Interviewer: What surface does this antibody Fv cover on its target, an ASCH domain-containing protein from the TACK group?
Target sequence: MPTFLAKKEVFIWLMQGKKTIDVRKGNPQRGGTIQFICGPHRLLLRVVETQSGRLSDVIRPDNFRQVIPSATSVDDAVAYLRRIYGVYDGVFTAYTVAP
Starting heavy and light chains: VH: EVQLLESGGGLVQPGGSLRLTCATSGFTISQYSMSWVRQAPGKGLEWVSSYSGDGGETYYADSVKGRFTISRDNSKSTLSLHMNSLRAEDSALYFCAKDPFIVGRLSKEPSWGQGTLVTVSS VL: DIQMTQSPSTLSASVGDRVTITCRASQSDIHLFAWYQQKPGKAPKLLIYTTDNLQSGVPSRFSGSGSGTEFTLTISSLQPDDFATYYCQHDDFGPWTFGQGTKVEIK

Predicted structure:
Amino acid sequence: MPTFLAKKEVFIWLMQGKKTIDVRKGNPQRGGTIQFICGPHRLLLRVVETQSGRLSDVIRPDNFRQVIPSATSVDDAVAYLRRIYGVYDGVFTAYTVAP
Amino acid sequence: EVQLLESGGGLVQPGGSLRLTCATSGFTISQYSMSWVRQAPGKGLEWVSSYSGDGGETYYADSVKGRFTISRDNSKSTLSLHMNSLRAEDSALYFCAKDPFIVGRLSKEPSWGQGTLVTVSS
Amino acid sequence: DIQMTQSPSTLSASVGDRVTITCRASQSDIHLFAWYQQKPGKAPKLLIYTTDNLQSGVPSRFSGSGSGTEFTLTISSLQPDDFATYYCQHDDFGPWTFGQGTKVEIK
């Protein structure tokens, strides 16, 4: 079961169900459940599907709000993720998650 | 079904000690942040202490820091509160609570116990 | 330390009224924010989590809203079962803070 740290804002979006796609560096980690951690709190979400590729492949006009609910464009969502992940230009995996 | 049952309350003199226990069932205690919340007669809710789900962190209200110790036994599915140097101000109904921010299939299950009464008086 | 100032302390209303309870946080920060209902002799019951999400099994006449430092619980049409004390709760990813409570009395 993969364990992902989440910033407070991201963790809240996951709890609210506004964020349904979580994007991480690297190839897909194996497991049908992801544990998200923020401070003392844990949230277990089921992996519905994964998609891997470059950042521009996994964040699209049709899904960027499910990745970053506060974003107004693909570029805005990408910028949000760049503040977290820096300039890494390798493989990213989008995990679609549900309760 | 989720159940939380507090015990260990009672009458105690100032300066005394008590150990409260919250027996839990219907969920894996180590997956949730667990808390103690108290309510003095006729008063509002006051947070006392929390134990993180991963067991790495404990948190205390300033009013109890240094006097109370929270602990968890995963094998017995219990949360405990060791209370030392008790004061009259600690008199309250003490509730055990599971992390209220985890949602899903537990919609009809209680996230709080019914409480155990602690009375500190001479 | 986050302080939560809840208003009003007591509210009298008739069945069918729209009721609004406000909670103000001393700081604007990203928080886990909830509303609870408590009836005499009972444990608190979660109504709203993460500001505006209705807990399962809670009637749809309850709603939450807010951002920054102000958070609101609304009952769109007060029912006899809604006579209770309501508490806001802030979770600073560890430490909790409760408002002082609002007692809703049905006229």

Designer: It covers a helical face, running from target K8 to Q16, and the neighboring strands and loop around target P40 and H41. Numbering is sequential along each chain. All structures and binding changes here are computed from modelled interfaces, not measured.

Interviewer: The first candidate is light L32I, in CDR-L1, where leucine rests against target I12 and M15. What happens?

Designer: It gives a predicted gain and becomes the running best. Isoleucine keeps target M15 and touches H41 instead of I12, although heavy S30 loses a hydrogen bond to the target R42 backbone. Branching nearer the backbone may suit this space.

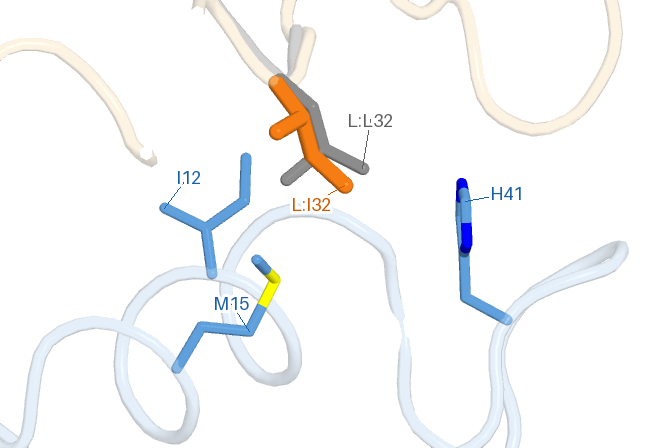
Light L32I near target I12, M15 and H41, with the old side chain gray, the new one orange and target residues blue. Each close-up shows one of several predicted models, with close polar atoms joined by dashes; some don't hold up in repeat predictions, and the text doesn't count them.

Interviewer: What about heavy I102D with light I32L? The CDR-H3 isoleucine touches target L44, and the light one touches M15 and H41.

Designer: The pair is far inferior by the score, with no reliable pose. Light leucine was tolerated at the start, so I suspect the charge placed beside hydrophobic target L44, but aspartate isn't tested alone.

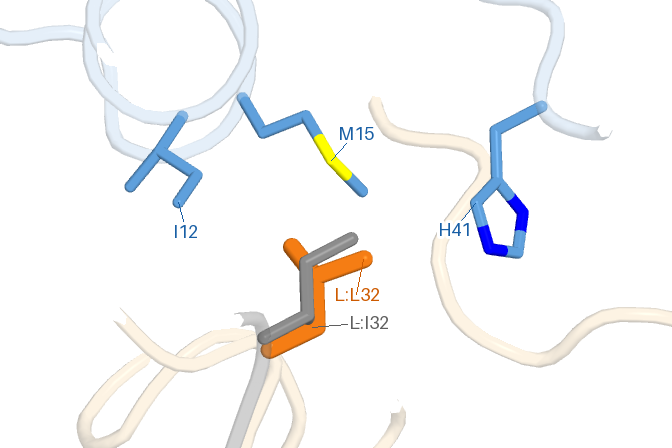
Light I32L with target I12, M15 and H41.

Interviewer: Heavy D99, in CDR-H3, hydrogen-bonds to target H41. How does D99T fare?

Designer: The modelled interaction gets much weaker. Threonine only grazes the histidine, and a new contact between heavy F101 and target R42 doesn't compensate. Aspartate's carboxylate probably makes the better partner for that ring.

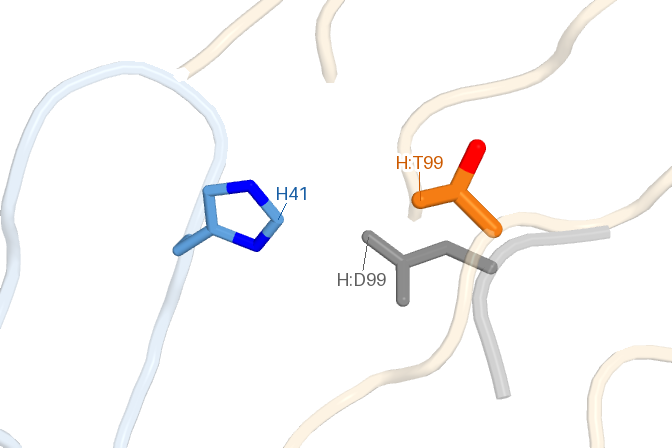
Heavy D99T near target H41, with the old binder laid onto the new pose.

Interviewer: Take heavy S52D with light Y49F. The CDR-H2 serine sits against target P40, while the framework tyrosine brushes M15.

Designer: That brings a large predicted loss. Both new residues keep those same contacts, so the contacts don't explain it. Burying a charge against proline could be costly, but the substitutions can't be separated.

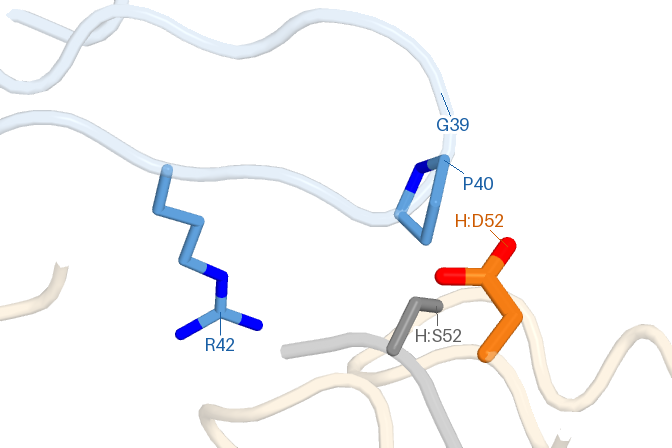
Heavy S52D beside target G39, P40 and R42.

Interviewer: And heavy V103F, in CDR-H3, where valine touches target P99?

Designer: This candidate is superior by the score and becomes the running best. Phenylalanine lies against target L44 instead, and its broad ring plausibly covers that hydrophobic strand residue well.

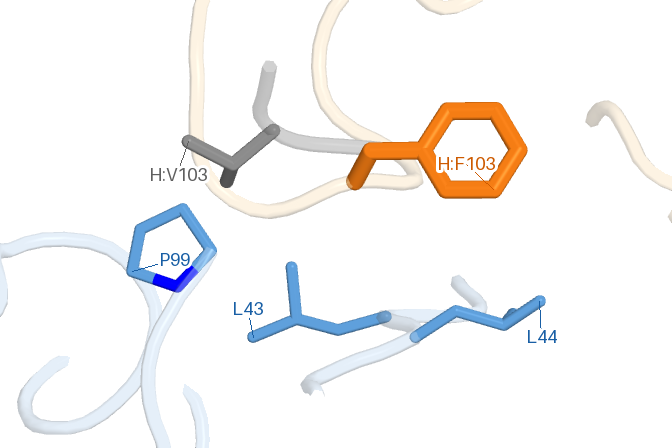
Heavy V103F with target L43, L44 and P99.

Interviewer: Next come heavy F101I and light T50I. The CDR-H3 phenylalanine contacts target M15; the CDR-L2 threonine contacts M15 and Q16, hydrogen-bonding to the Q16 backbone.

Designer: Together they produce a predicted loss. Both isoleucines keep the packing, but the bond to target Q16 disappears, as expected without a hydroxyl. So does the backbone hydrogen bond between heavy I102 and target L44. Either substitution could be responsible.

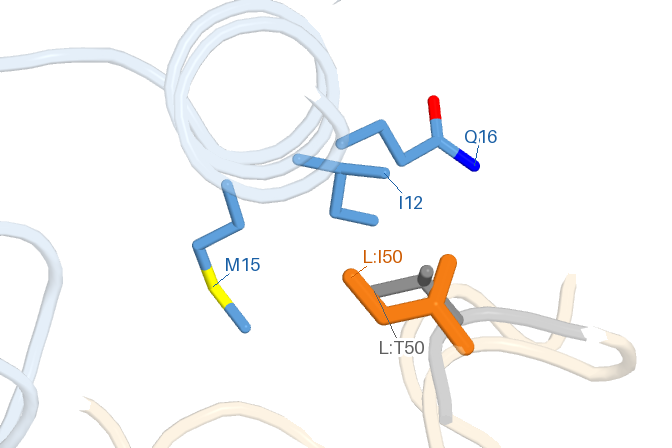
Light T50I near target I12, M15 and Q16.

Interviewer: What does heavy S52I do to serine's contact with target P40?

Designer: The result is far inferior by the score. Isoleucine touches target P40 and H41, but heavy D99 loses its bond to H41, and heavy I102 loses both packing and backbone bonding with L44. The added bulk seems to dislodge CDR-H3.

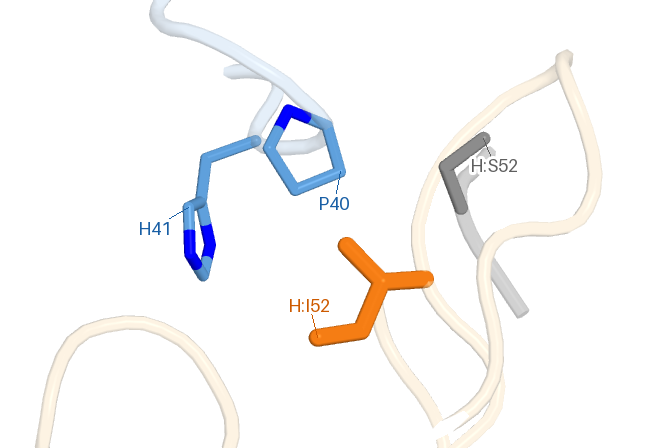
Heavy S52I against target P40 and H41.

Interviewer: Light I30, in CDR-L1, lies against target K8 and E9. How about I30L?

Designer: Modelled binding weakens sharply. Leucine retains target E9 but loses K8. Isoleucine's shape may fit the nonpolar stems of those side chains better, though the visible change is small for such an outcome.

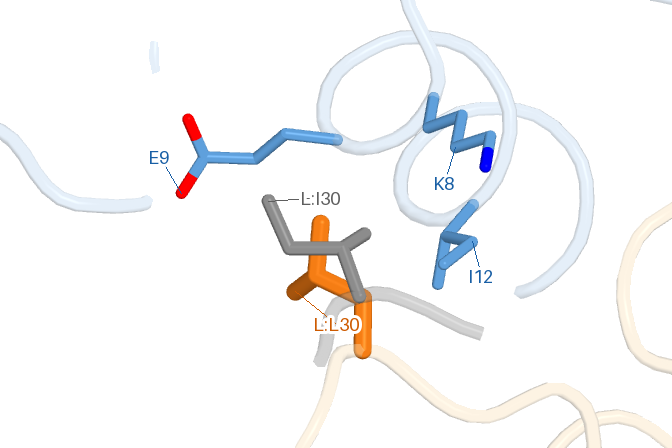
Light I30L with target K8, E9 and I12.

Interviewer: Suppose heavy F101, resting on target M15, changes alone, to give F101T?

Designer: There is a predicted loss. Threonine makes no lasting target contact, and heavy I102 loses its packing and backbone bond with target L44. The ring probably both covers the methionine and steadies the loop.

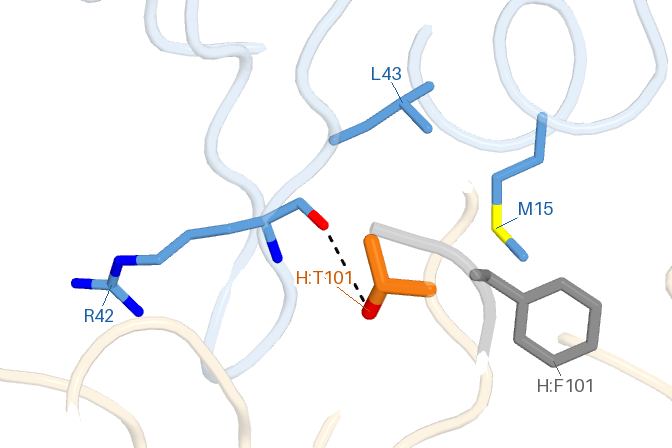
Heavy F101T near target M15, R42 and L43.

Interviewer: Consider heavy E57Q with heavy I102L. The CDR-H2 glutamate skims target G39 and P40; the isoleucine now touches R42 and L44 and bonds backbone to backbone with L44.

Designer: The modelled interaction gets stronger, making this the running best. Leucine preserves isoleucine's contacts, glutamine has no persistent ones, and heavy D54 loses a salt bridge to target R42. The contacts don't account for the improvement, and neither substitution can take sole credit.

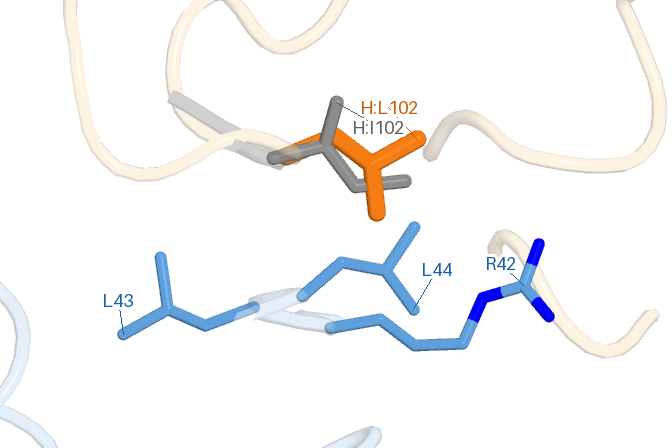
Heavy I102L alongside target R42, L43 and L44.

Interviewer: Light F93, in CDR-L3, nestles among target K8, F11, I12, C38 and H41. What comes of F93W?

Designer: It is inferior by the score. Tryptophan touches the same residues, and light H31 picks up target I12. However, light I30 loses target K8 and E9, and light I32 loses M15. The larger ring may push CDR-L1 out of place.

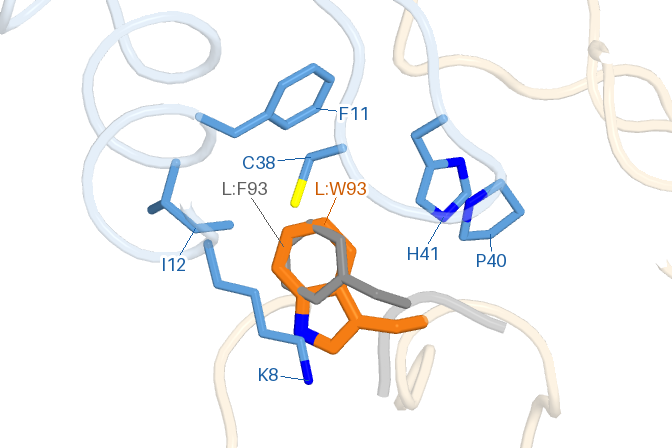
Light F93W among target K8, F11, I12, C38 and H41.

Interviewer: How does heavy S52I behave in the current running best, where serine still meets target P40?

Designer: Again the predicted loss is large. Isoleucine adds target H41 and heavy Q57 reaches P40, but heavy L102 loses R42. Together with the aspartate candidate, this suggests there is room only for something small.

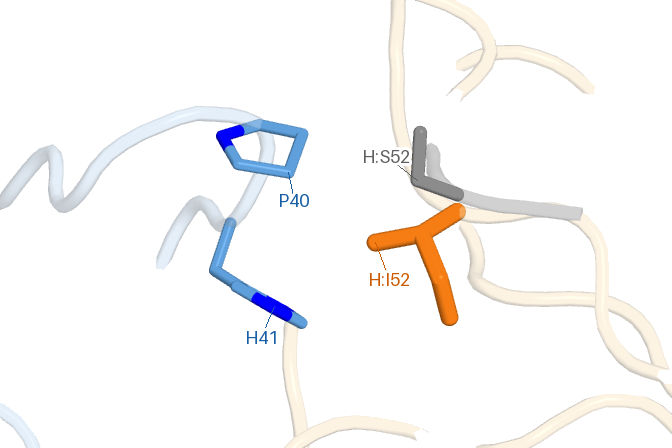
Heavy S52I near target P40 and H41, with the old binder laid onto the new pose.

Interviewer: And light F93E, replacing the ring that sits between the target's helix and its C38 and H41?

Designer: The modelled interaction becomes far weaker, and no dependable pose emerges. Despite target K8 nearby, this pocket is largely nonpolar, so glutamate likely sacrifices packing while burying a charge.

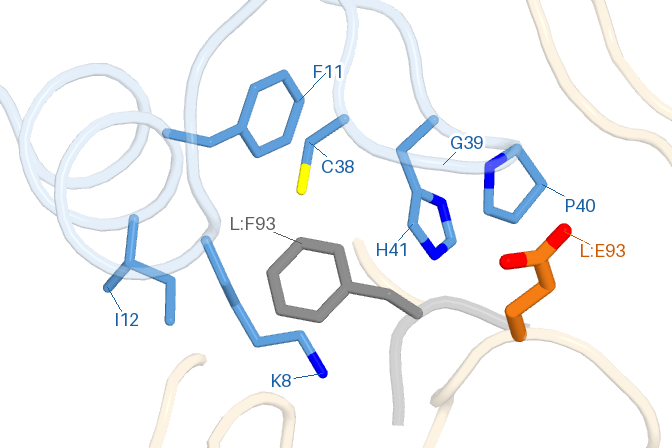
Light F93E with target K8, F11, I12, C38 and H41.

Interviewer: What if heavy D99S accompanies light F93W, changing both the hydrogen-bond partner of target H41 and the ring in that pocket?

Designer: The combination gives a predicted loss. Serine hardly reaches target H41, while tryptophan keeps the pocket contacts. Light D52 gains a salt bridge to target K18, and light N53 gains packing and a backbone bond at Q16. Meanwhile, heavy Y59 loses target P40, and light D92 loses its salt bridge to K8. The binder seems to shift. Tryptophan is unfavorable alone, so serine's share is unclear.

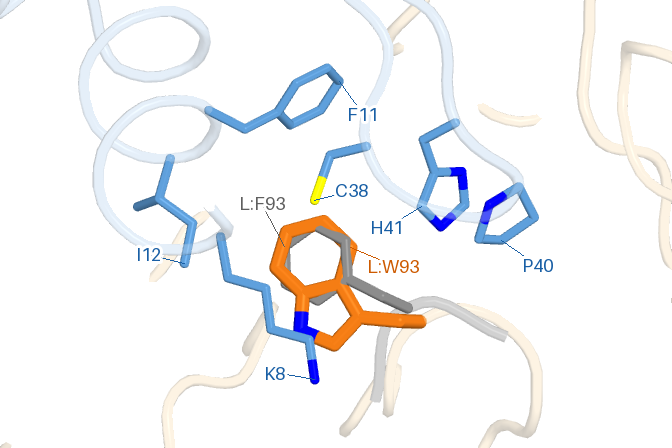
Light F93W surrounded by target K8, F11, I12, C38 and H41.

Interviewer: Heavy G53, in CDR-H2, has a backbone hydrogen bond with target R42. What about G53Q?

Designer: By the score, it is much inferior. Glutamine leans on the arginine, but the hydrogen bond is gone. Having no side chain probably lets glycine bring the loop close enough.

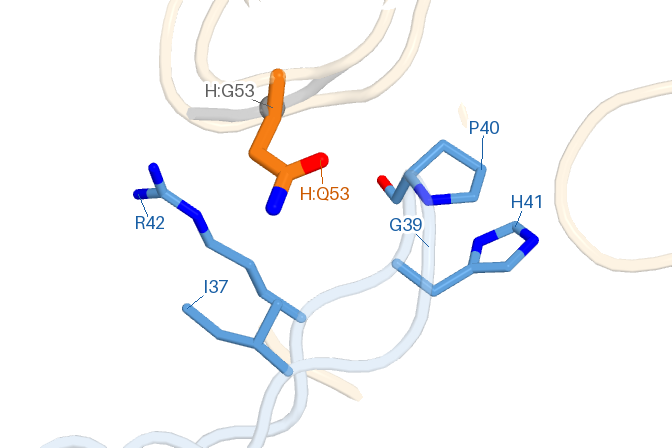
Heavy G53Q near target P40, H41 and R42.

Interviewer: And heavy F101K, where the ring contacts target M15?

Designer: That yields a large predicted loss, without a trustworthy pose. A positive charge likely suits neither the methionine nor nearby target R42, and, like isoleucine and threonine, lysine lacks the aromatic face.

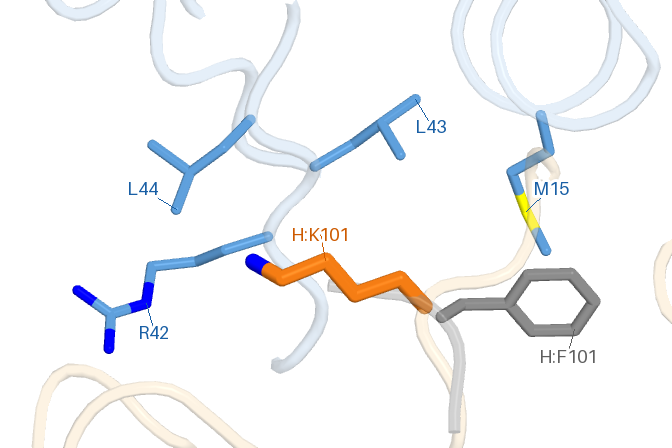
Heavy F101K near target M15, R42, L43 and L44, with the variant laid onto the earlier design's pose.

Interviewer: Which design comes out best overall?

Designer: The one carrying light L32I and heavy E57Q, I102L and V103F. It is far superior to the start by the score, and its interface is confidently predicted.
Final sequences: VH: EVQLLESGGGLVQPGGSLRLTCATSGFTISQYSMSWVRQAPGKGLEWVSSYSGDGGQTYYADSVKGRFTISRDNSKSTLSLHMNSLRAEDSALYFCAKDPFLFGRLSKEPSWGQGTLVTVSS VL: DIQMTQSPSTLSASVGDRVTITCRASQSDIHIFAWYQQKPGKAPKLLIYTTDNLQSGVPSRFSGSGSGTEFTLTISSLQPDDFATYYCQHDDFGPWTFGQGTKVEIK

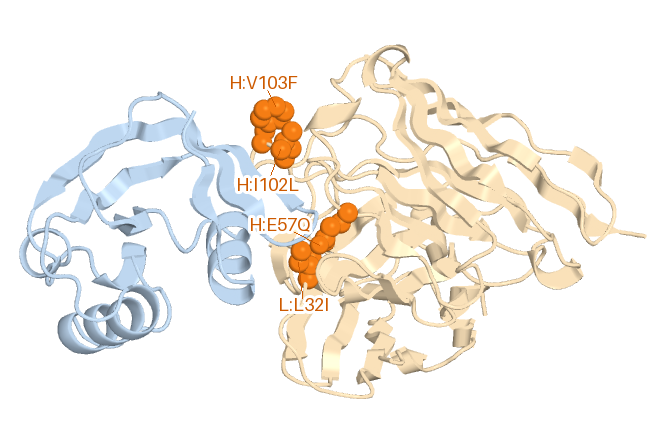
The whole final complex, with the target pale blue, the binder pale orange and side chains differing from the start as orange spheres.

Interviewer: So what does this target want from a binder?

Designer: The predictions favor closely fitted hydrophobic side chains along the helix: phenylalanine at light 93 in the pocket by target F11 and I12, isoleucines at light 30 and 32, and phenylalanine at heavy 101 against target M15. Over target L44, they favor a nonpolar residue at heavy 102, with its backbone hydrogen bond intact, and phenylalanine at heavy 103.

Around target P40 and R42, they favor small residues, heavy S52 and G53. Heavy D99 is preferred as a hydrogen-bond partner for target H41. The best design also retains light D91 bonding to that histidine and light D92 pairing with target K8, though neither is varied.

The predictions argue against charges in the hydrophobic contacts, bulk at heavy 52 or 53, and a larger ring at light 93. An added contact counts for little when it displaces those around it.